# Editing a helical minibinder against a DUF4268 protein

The target is a DUF4268 domain-containing protein from Crocinitomicaceae, and the sequence used may represent one domain of it. Its site spans helices, strands and loops, mixing lysines and arginines with aromatic and aliphatic side chains.

Target sequence: MLSKEERKLMNQVFWTRFKEQAGIFKGENGNKINWVNYPTRLKPLYIRLTVDKTCARFSIEIQDKDEGIRDIIWEQMIELKKVLETEMGTYGEWEKIQFNLSNQPISRISWIKEDINIYHKEDHQKAYDFLIDTLRRFDRFYNTYGDILIGLVK

The binder is a 73-residue, glutamate-rich minibinder that faces the site with two helices.

Starting sequence: MKKEEEENEEEIEFELEKIENYVEEIVDLMEVLKSGELSEEDREEIIDAIEELFFNIEEAFEELEELEEEMEQ

In silico complex, binder last:
């Protein structure tokens, strides 16, 4: 069992190496992208990457205190569901109402790679491959359809 | 040129808004910690989440520095 300091260091190493590997890829339009902190250009819309002791998760999160704004974006995502899942290559987990750690309501759509433990170095490359592939697929989708979402919320 | 300038300005605004949102998340999580109704394991999870938000804020500041450098060139 790793100490708290060892876990923190391993998390730091994991994300540093992820950033290095992801950094060799450009966006669909040839632009440089901060893959760790994907720029959706839409305030309520976040791309969140998590890796814990069980899985790697890519999430599209809709966070805004205004339920109306969350619903407008959610409904547009539902209209785009077929093209999104086609680009991502498989079905996502669609959660219209989920609660974050502070018990604030969010909407979330996720893709998950099972059997990944961030504290097992042998799992790291599988996690990097999953996250990078998923981010690049999302970027292709978002370059085609992102302006529709951005136009909904001014 | 003008198109690129407008896109960079929009990206700067977006990064600033991300930082504001991360700060709001940190405040919300600190309120959960102050409730005093958490197990030790849950408290550690909340603290880890706050530390991750600080990392995200640092990443957003790095992006801002890169965008500002691009506008100067």
């Amino acid at each position: 069992m790793l100490s708290k300091e060892e876990r923190k260091l391993m998390n730091q190493v994991f994300w540093t190496r992820f950033k290095e590997q992801a950094g060799i890829f450009k966006g669909e339009n040839g632009n440089k992208i901060n893959w760790v902190n994907y720029p959706t250009r839409l305030k309520p819309l976040y791309i969140r990457l998590t890796v814990d002791k069980t899985c790697a998760r890519f999430s599209i999160e809709i966070q805004d205190k205004d339920e109306g704004i969350r619903d407008i974006i959610w409904e547009q995502m539902i209209e785009l569901k077929k093209v999104l899942e086609t680009e991502m290559g498989t079905y996502g987990e669609w959660e219209k109402i989920q609660f974050n750690l502070s018990n604030q309501p969010i909407s979330r759509i996720s893709w998950i790679k099972e059997d990944i433990n961030i504290y097992h170095k042998e799992d790291h490359q599988k996690a990097y491959d999953f996250l990078i592939d998923t981010l690049r697929r999302f970027d292709r989708f978002y370059n085609t359809y992102g302006d529709i979402l951005i136009g909904l919320v001014k | 040129m003008k198109k690129e300038e407008e896109e960079n300005e929009e990206e700067i605004e977006f990064e600033l808004e991300k930082i504001e949102n991360y700060v709001e998340e940190i405040v919300d999580l600190m309120e959960v910690l102050k409730s005093g109704e958490l197990s030790e394991e849950d408290r550690e999870e909340i603290i880890d989440a706050i530390e991750e938000l600080f990392f995200n804020i640092e990443e957003a500041f790095e992006e801002l520095e890169e965008l500002e450098e691009e506008m100067e060139q």

All structures and outcomes here are computed predictions, plausible but untested by experiment. Each candidate is built from and compared with the template, the best design so far.

## Candidate 1

Predicted engagement of the target by the p.Glu45Gln + p.Glu51Ser variant persists essentially unchanged. In binder helix 2, Gln45 rests against target Leu101 as glutamate does, while Ser51 gives up a salt bridge to target Lys8. Neither charge appears essential, and the template stays.

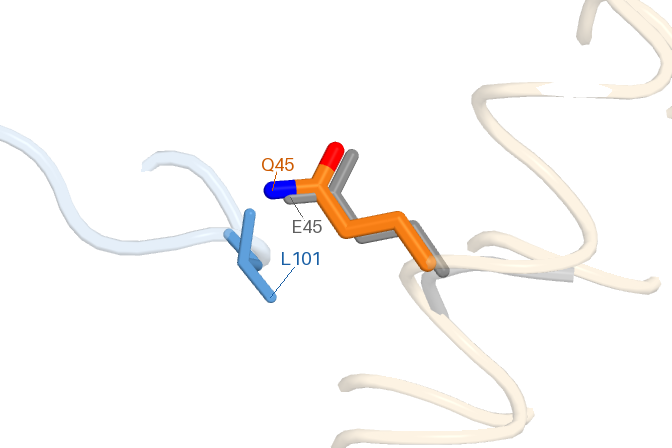
The p.Glu45Gln edit beside target Leu101, with the old side chain gray, the new one orange and target residues blue. Throughout, dashed lines are the polar contacts of just the one model drawn; some don't hold up in repeat predictions, and the text doesn't count them.

## Candidate 2

The combination p.Glu17Gln + p.Val32Ile + p.Ala49Leu + p.Leu53Tyr is expected to lower affinity sharply. In the template, binder Glu17 meets target Lys43 and Val32 meets target Ser102, while Ala49 and Leu53 graze target Leu101 and Arg48. The larger side chains might crowd the interface, but the variant cannot be placed reliably, so the cause is unknown. It is discarded.

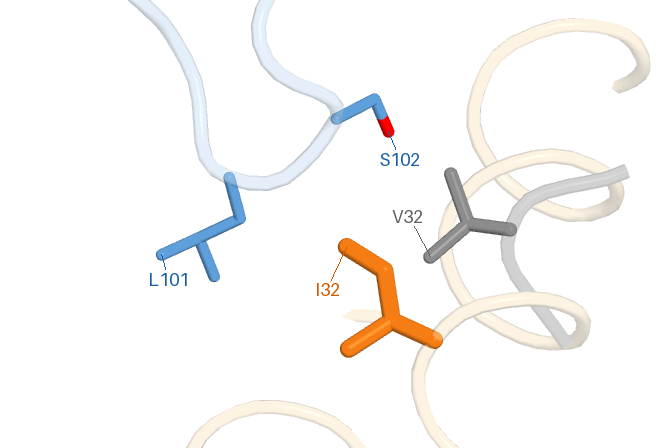
The p.Val32Ile edit with target Leu101 and Ser102.

## Candidate 3

Within the binder, p.Tyr22Phe + p.Ile46Leu scarcely alters predicted affinity. Removing the hydroxyl at position 22, in helix 1, costs a hydrogen bond to target Asn37, and packing on target Tyr46 also goes. Binder Leu46 preserves the contact with target Leu101. The lost contacts seem dispensable, and the template stays.

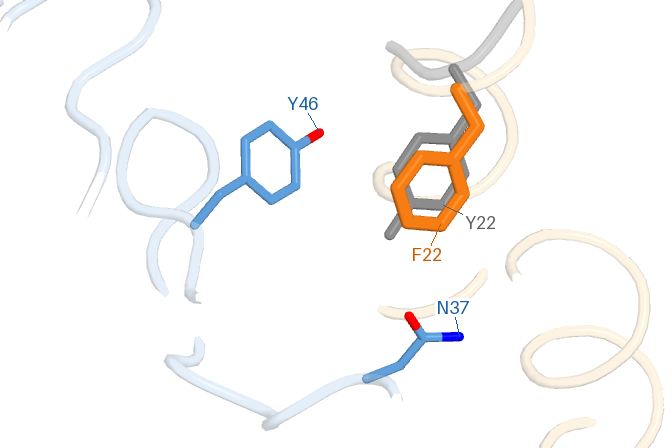
The p.Tyr22Phe edit with target Asn37 and Tyr46.

## Candidate 4

The binder bearing p.Glu52Val + p.Asn56Gln far outperforms the template in the model. In helix 2, Glu52 only brushes target Leu49, whereas Val52 packs against target Trp15, a suitable partner for a nonpolar group. Binder Gln56 keeps the backbone hydrogen bond to target Asn37 and adds packing and further hydrogen bonding there. Either edit could contribute, and both enter the template.

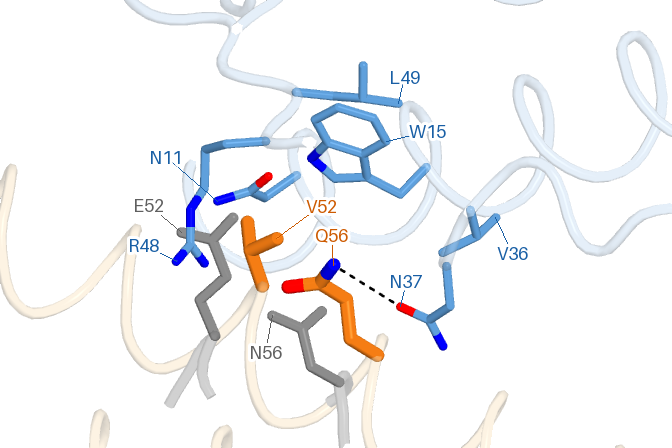
The p.Asn56Gln and p.Glu52Val edits near target Trp15, Val36, Asn37 and Leu49.

## Candidate 5

Modelled engagement by the p.Glu24Asp + p.Glu59Ser variant holds steady. Binder position 24 has no lasting target contact in either form. In helix 2, Glu59 forms a salt bridge with target Lys19 and packs on target Val36; Ser59 instead hydrogen-bonds to target Lys19 and Asn34. These bonds may compensate for the missing charge. Neither edit is kept.

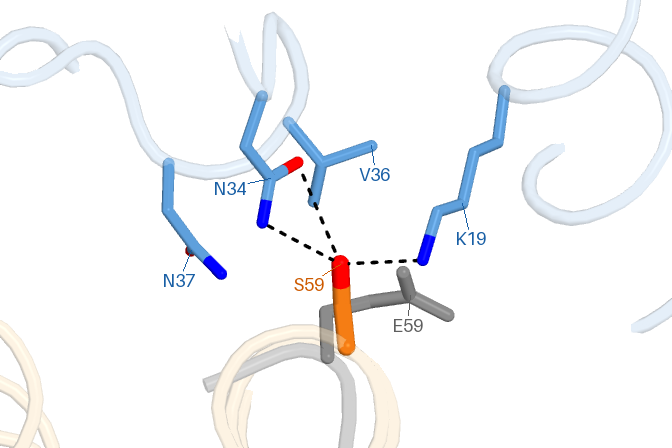
The p.Glu59Ser edit with target Lys19, Asn34, Val36 and Asn37.

## Candidate 6

Introducing p.Phe14Val + p.Glu51Phe is expected to leave affinity intact. In helix 1, the small Val14 loses the ring's packing on target Pro39 and Arg41. Binder Phe51 extends its position's contact from target Lys8 to Asn11 and Gln12. Loss and gain may cancel, or both may matter little. The template stays.

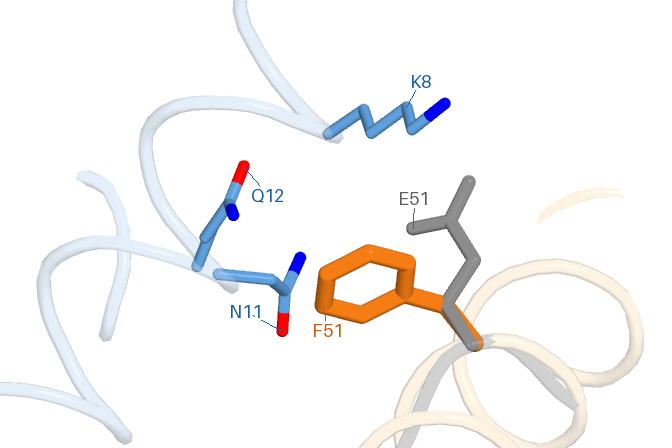
The p.Glu51Phe edit with target Lys8, Asn11 and Gln12.

## Candidate 7

The p.Leu53Tyr + p.Phe55Leu change greatly decreases predicted affinity. Binder Tyr53 presses on target Arg48, which loses its salt bridge to binder Glu25. Binder Leu55 retains target Trp15 and Val36 but no longer reaches Lys19. Tyr53 also occurs in candidate 2, suggesting that its bulk disturbs this region, although it is never tested alone. Both edits are dropped.

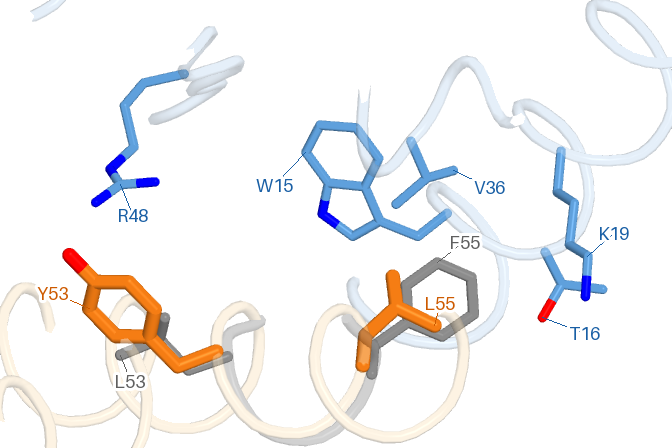
The p.Phe55Leu and p.Leu53Tyr edits near target Trp15, Lys19, Val36 and Arg48.

## Candidate 8

The binder bearing p.Glu25Gln + p.Asp28Leu + p.Phe55Leu + p.Glu63Lys is predicted to underperform the template. Neutral Gln25 forfeits the salt bridge to target Arg48, and Leu55 keeps target Val36 but loses Trp15 and Lys19. Binder Leu28 gains packing on target Ser102 and Gln104, while Lys63 finds no stable partner. The losses at 25 and 55 are plausible causes, and the template stays.

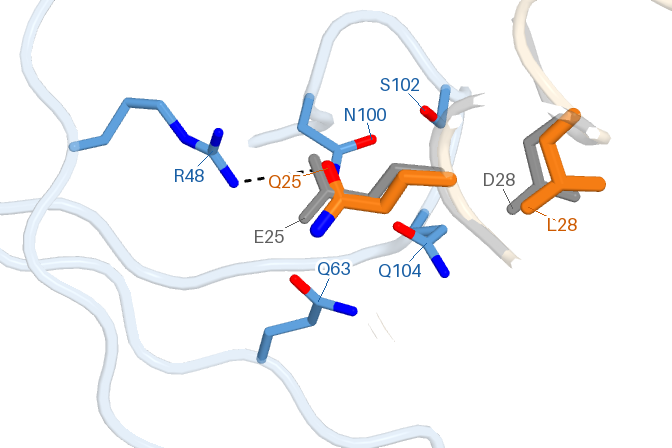
The p.Glu25Gln and p.Asp28Leu edits near target Arg48, Ser102 and Gln104.

## Candidate 9

Predicted engagement by the p.Asn21Glu + p.Leu29His + p.Glu51Lys + p.Glu59Lys variant wanes steeply. Binder Glu21 gains a salt bridge to target Lys43, and His29 hydrogen-bonds to target Ser102. However, binder Lys51 brings positive charge near target Lys8, and target Lys19 loses its salt bridges to binder positions 59 and 62. Repulsion probably outweighs the gains, and the candidate is discarded.

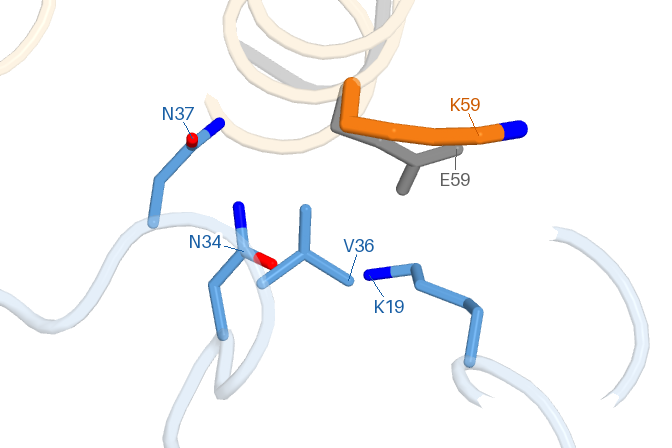
The p.Glu59Lys edit with target Lys19, Asn34, Val36 and Asn37.

## Candidate 10

The pair p.Glu63Trp + p.Glu66Trp is expected to raise affinity. Late in helix 2, Glu63 only skims target Asn34, whereas Trp63 lies across the target loop of Lys32, Ile33 and Asn34. Binder Trp66 trades a salt bridge with target Lys32 for packing against it. Broad rings can cover a lysine's hydrocarbon stem, which may repay the lost charge pair. Both edits enter the template.

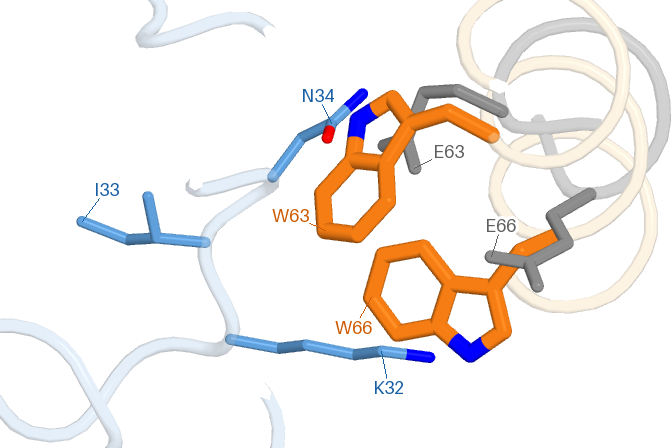
The p.Glu63Trp and p.Glu66Trp edits with target Lys32, Ile33 and Asn34.

## Candidate 11

Together, p.Asp28Ser + p.Glu45Ala + p.Asp48Ser + p.Glu62Asp make little difference to computed affinity. Binder positions 28 and 48 touch the target only lightly before and after, and Ala45 lets go of target Leu101. Binder Asp62, though shorter, maintains the salt bridge to target Lys19. These positions apparently tolerate smaller residues, and the template stays.

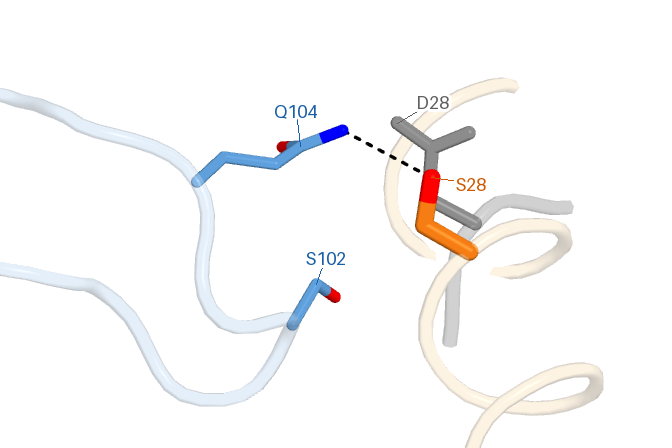
The p.Asp28Ser edit with target Ser102 and Gln104.

## Candidate 12

The binder bearing p.Glu25Met + p.Glu59Arg falls far below the template in the model. Met25 packs against target Arg48 but cannot pair with its charge. Binder Arg59 replaces attraction to target Lys19 with likely repulsion, and both it and binder Phe55 lack the former contact with target Val36. Either broken salt bridge could contribute. Neither edit is kept.

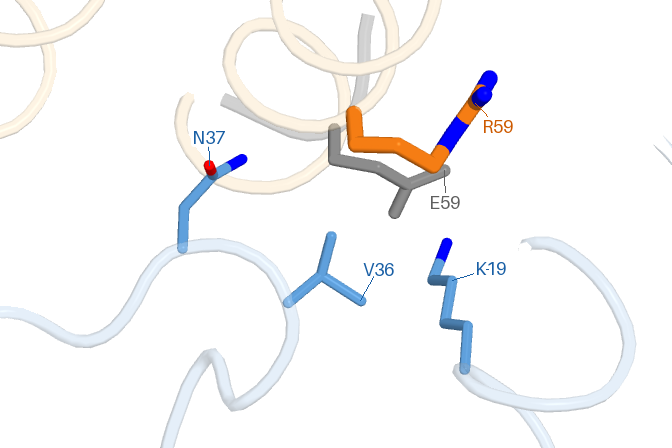
The p.Glu59Arg edit with target Lys19, Val36 and Asn37.

## Candidate 13

Modelled engagement by the p.Asn21Arg + p.Glu59Lys variant weakens greatly. Binder Arg21 preserves packing and hydrogen bonding with target Tyr46, while Lys59 again accompanies the loss of the salt bridges to target Lys19. Since serine is tolerated at 59, the likelier problem is the introduced positive charge, though Arg21 may share responsibility. The template stays.

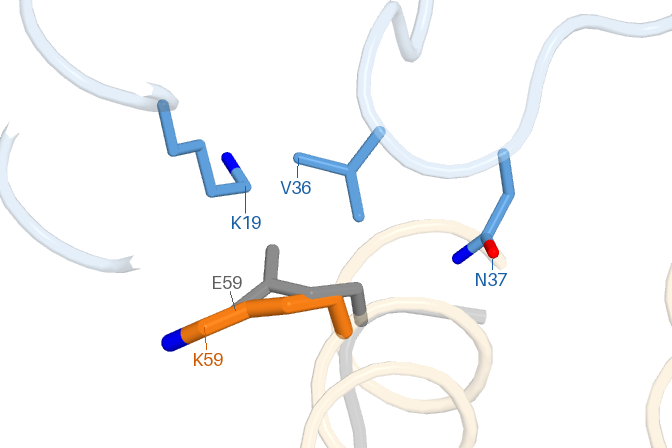
The p.Glu59Lys edit with target Lys19, Val36 and Asn37.

## Candidate 14

The combination p.Lys2Thr + p.Lys18Met + p.Tyr22His + p.Ala60Leu is expected to increase affinity. In helix 1, Met18 exchanges a hydrogen bond to the backbone of target Asn37 for packing on target Asn37, Pro39 and Tyr46. Binder His22 still hydrogen-bonds to that asparagine, and Leu60 packs against it where alanine barely reaches. Binder position 2 remains unengaged. Fuller coverage of this target loop may explain the gain, and all four edits enter the template.

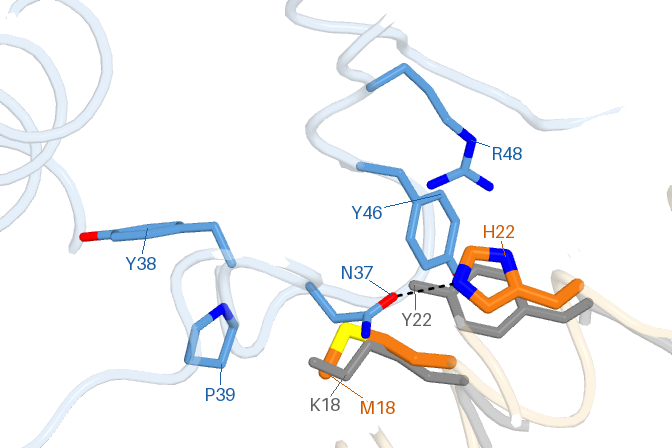
The p.Lys18Met and p.Tyr22His edits near target Asn37, Pro39 and Tyr46.

## Candidate 15

The p.Met18Val + p.Glu45Asp + p.Glu59Gln + p.Leu60Phe change sharply decreases predicted affinity. Binder Val18 loses target Pro39 and Tyr46, Asp45 leaves target Leu101 for target Lys53, and Phe60 still meets target Asn37. Binder Gln59 offers target Lys19 only a hydrogen bond. The tolerated Ser59 also lacks a salt bridge, so reduced packing at 18 or bulk at 60 may matter more. The candidate is discarded.

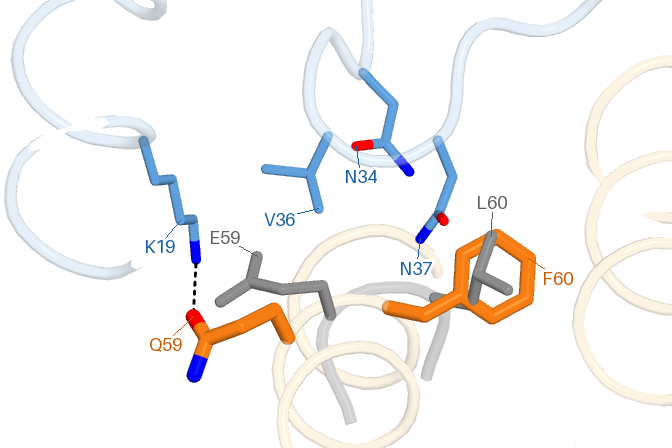
The p.Glu59Gln and p.Leu60Phe edits with target Lys19, Asn34, Val36 and Asn37.

## Candidate 16

The binder bearing p.Glu51Gln + p.Gln56Asn is predicted to perform like the template. Gln51 still rests on target Lys8, and Asn56 retains the backbone hydrogen bond to target Asn37. This reversion hints that binder Val52 supplies much of candidate 4's gain, although the surroundings have changed and Gln56 has already lost its extra contacts. The template stays.

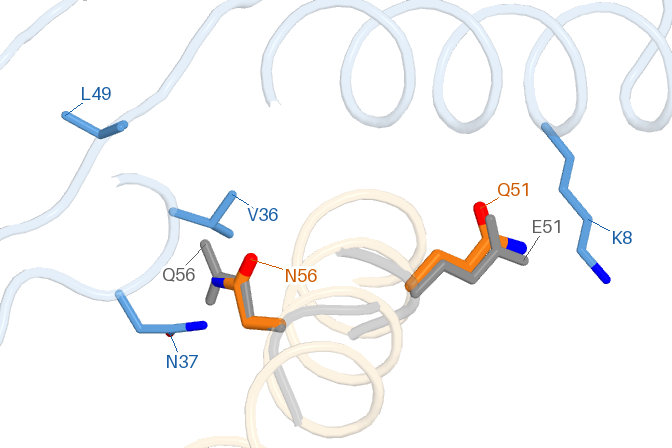
The p.Gln56Asn and p.Glu51Gln edits near target Lys8 and Asn37.

## Candidate 17

Computed engagement by the p.Phe14Val + p.Asn21Gly variant is about the same. Binder Val14 abandons close packing on target Pro39 through Leu42 and Tyr46, while Gly21 loses hydrogen bonds to target Arg48 and Gln63. Binder Glu11 gains a salt bridge to target Arg41, but the contacts do not fully explain this tolerance. Neither edit is kept.

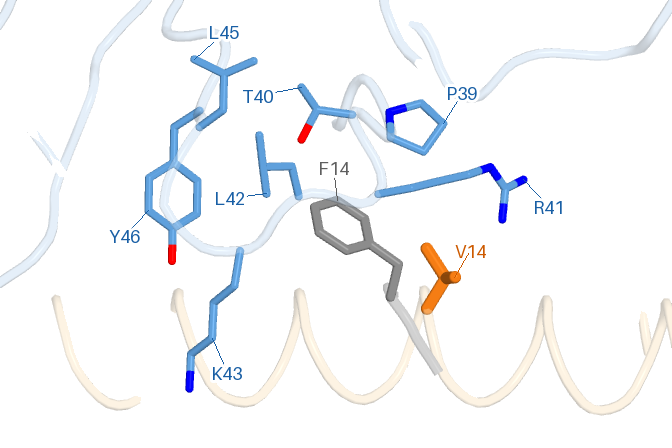
The p.Phe14Val edit near target Pro39, Thr40, Arg41, Leu42 and Tyr46.

## Candidate 18

The pair p.Asp28Asn + p.Ile46Phe is expected to preserve affinity. Binder Asn28 meets target Gln104 as aspartate does, and Phe46 takes over the packing on target Leu101. Position 46 seems to accept varied hydrophobic shapes, and the template stays.

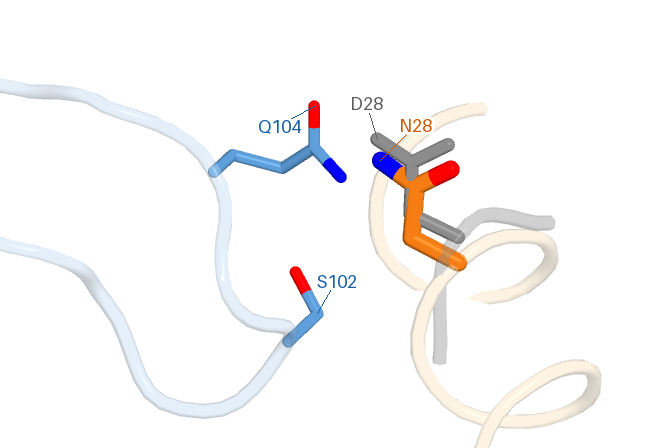
The p.Asp28Asn edit with target Ser102 and Gln104.

## Candidate 19

Within the binder, p.Glu17Ile + p.Gln56Lys + p.Leu60His + p.Glu62Arg leaves predicted affinity much as it is. Ile17 keeps packing on target Lys43 without the salt bridge. Binder Lys56 and His60 both pack and hydrogen-bond at target Asn37, perhaps offsetting the charge that Arg62 brings near target Lys19. With binder Glu59 intact, this reversal is tolerated. None of the edits is kept.

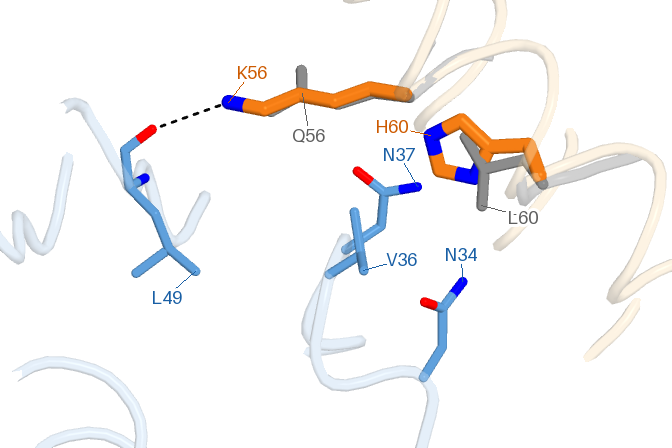
The p.Gln56Lys and p.Leu60His edits near target Asn34, Val36 and Asn37.

## What the target wants from a binder

The best design is candidate 14, which also carries the edits of candidates 4 and 10 and is predicted to bind far better than the start.

Final sequence: MTKEEEENEEEIEFELEMIENHVEEIVDLMEVLKSGELSEEDREEIIDAIEVLFFQIEELFEWLEWLEEEMEQ

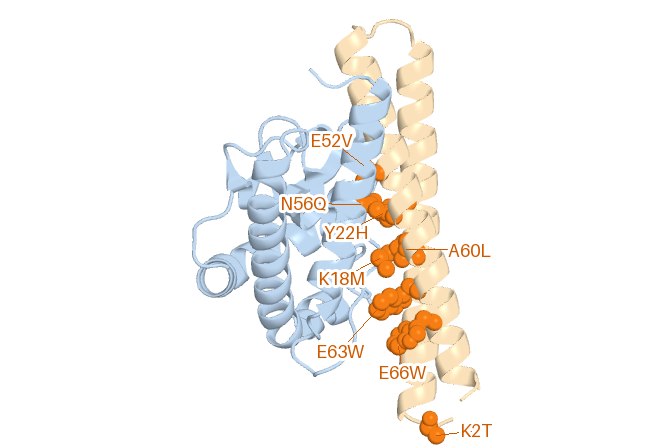
The final complex, with the target pale blue, the binder pale orange and side chains that differ from the start as orange spheres.

The predictions favor nonpolar coverage of the target loop from Lys32 to Pro39: a long, flexible binder residue such as Met18, leucine at 60, and broad rings at 63 and 66. They also favor binder Phe55 against target Trp15 and Val36, and valine at 52, although its contact with target Trp15 is not a steady feature of the final model. Because edits come in groups, these individual assignments remain inferences.

Among charged positions, the predictions favor binder Glu25 opposite target Arg48, and glutamate, or alternatively serine, at 59 opposite target Lys19. Binder positions 14, 17, 28, 45, 46, 56 and 62 are more permissive. The changes to avoid are those that recur in weaker predicted binders: positive charge at 59, loss of the acid at 25, tyrosine at 53 and leucine in place of the ring at 55.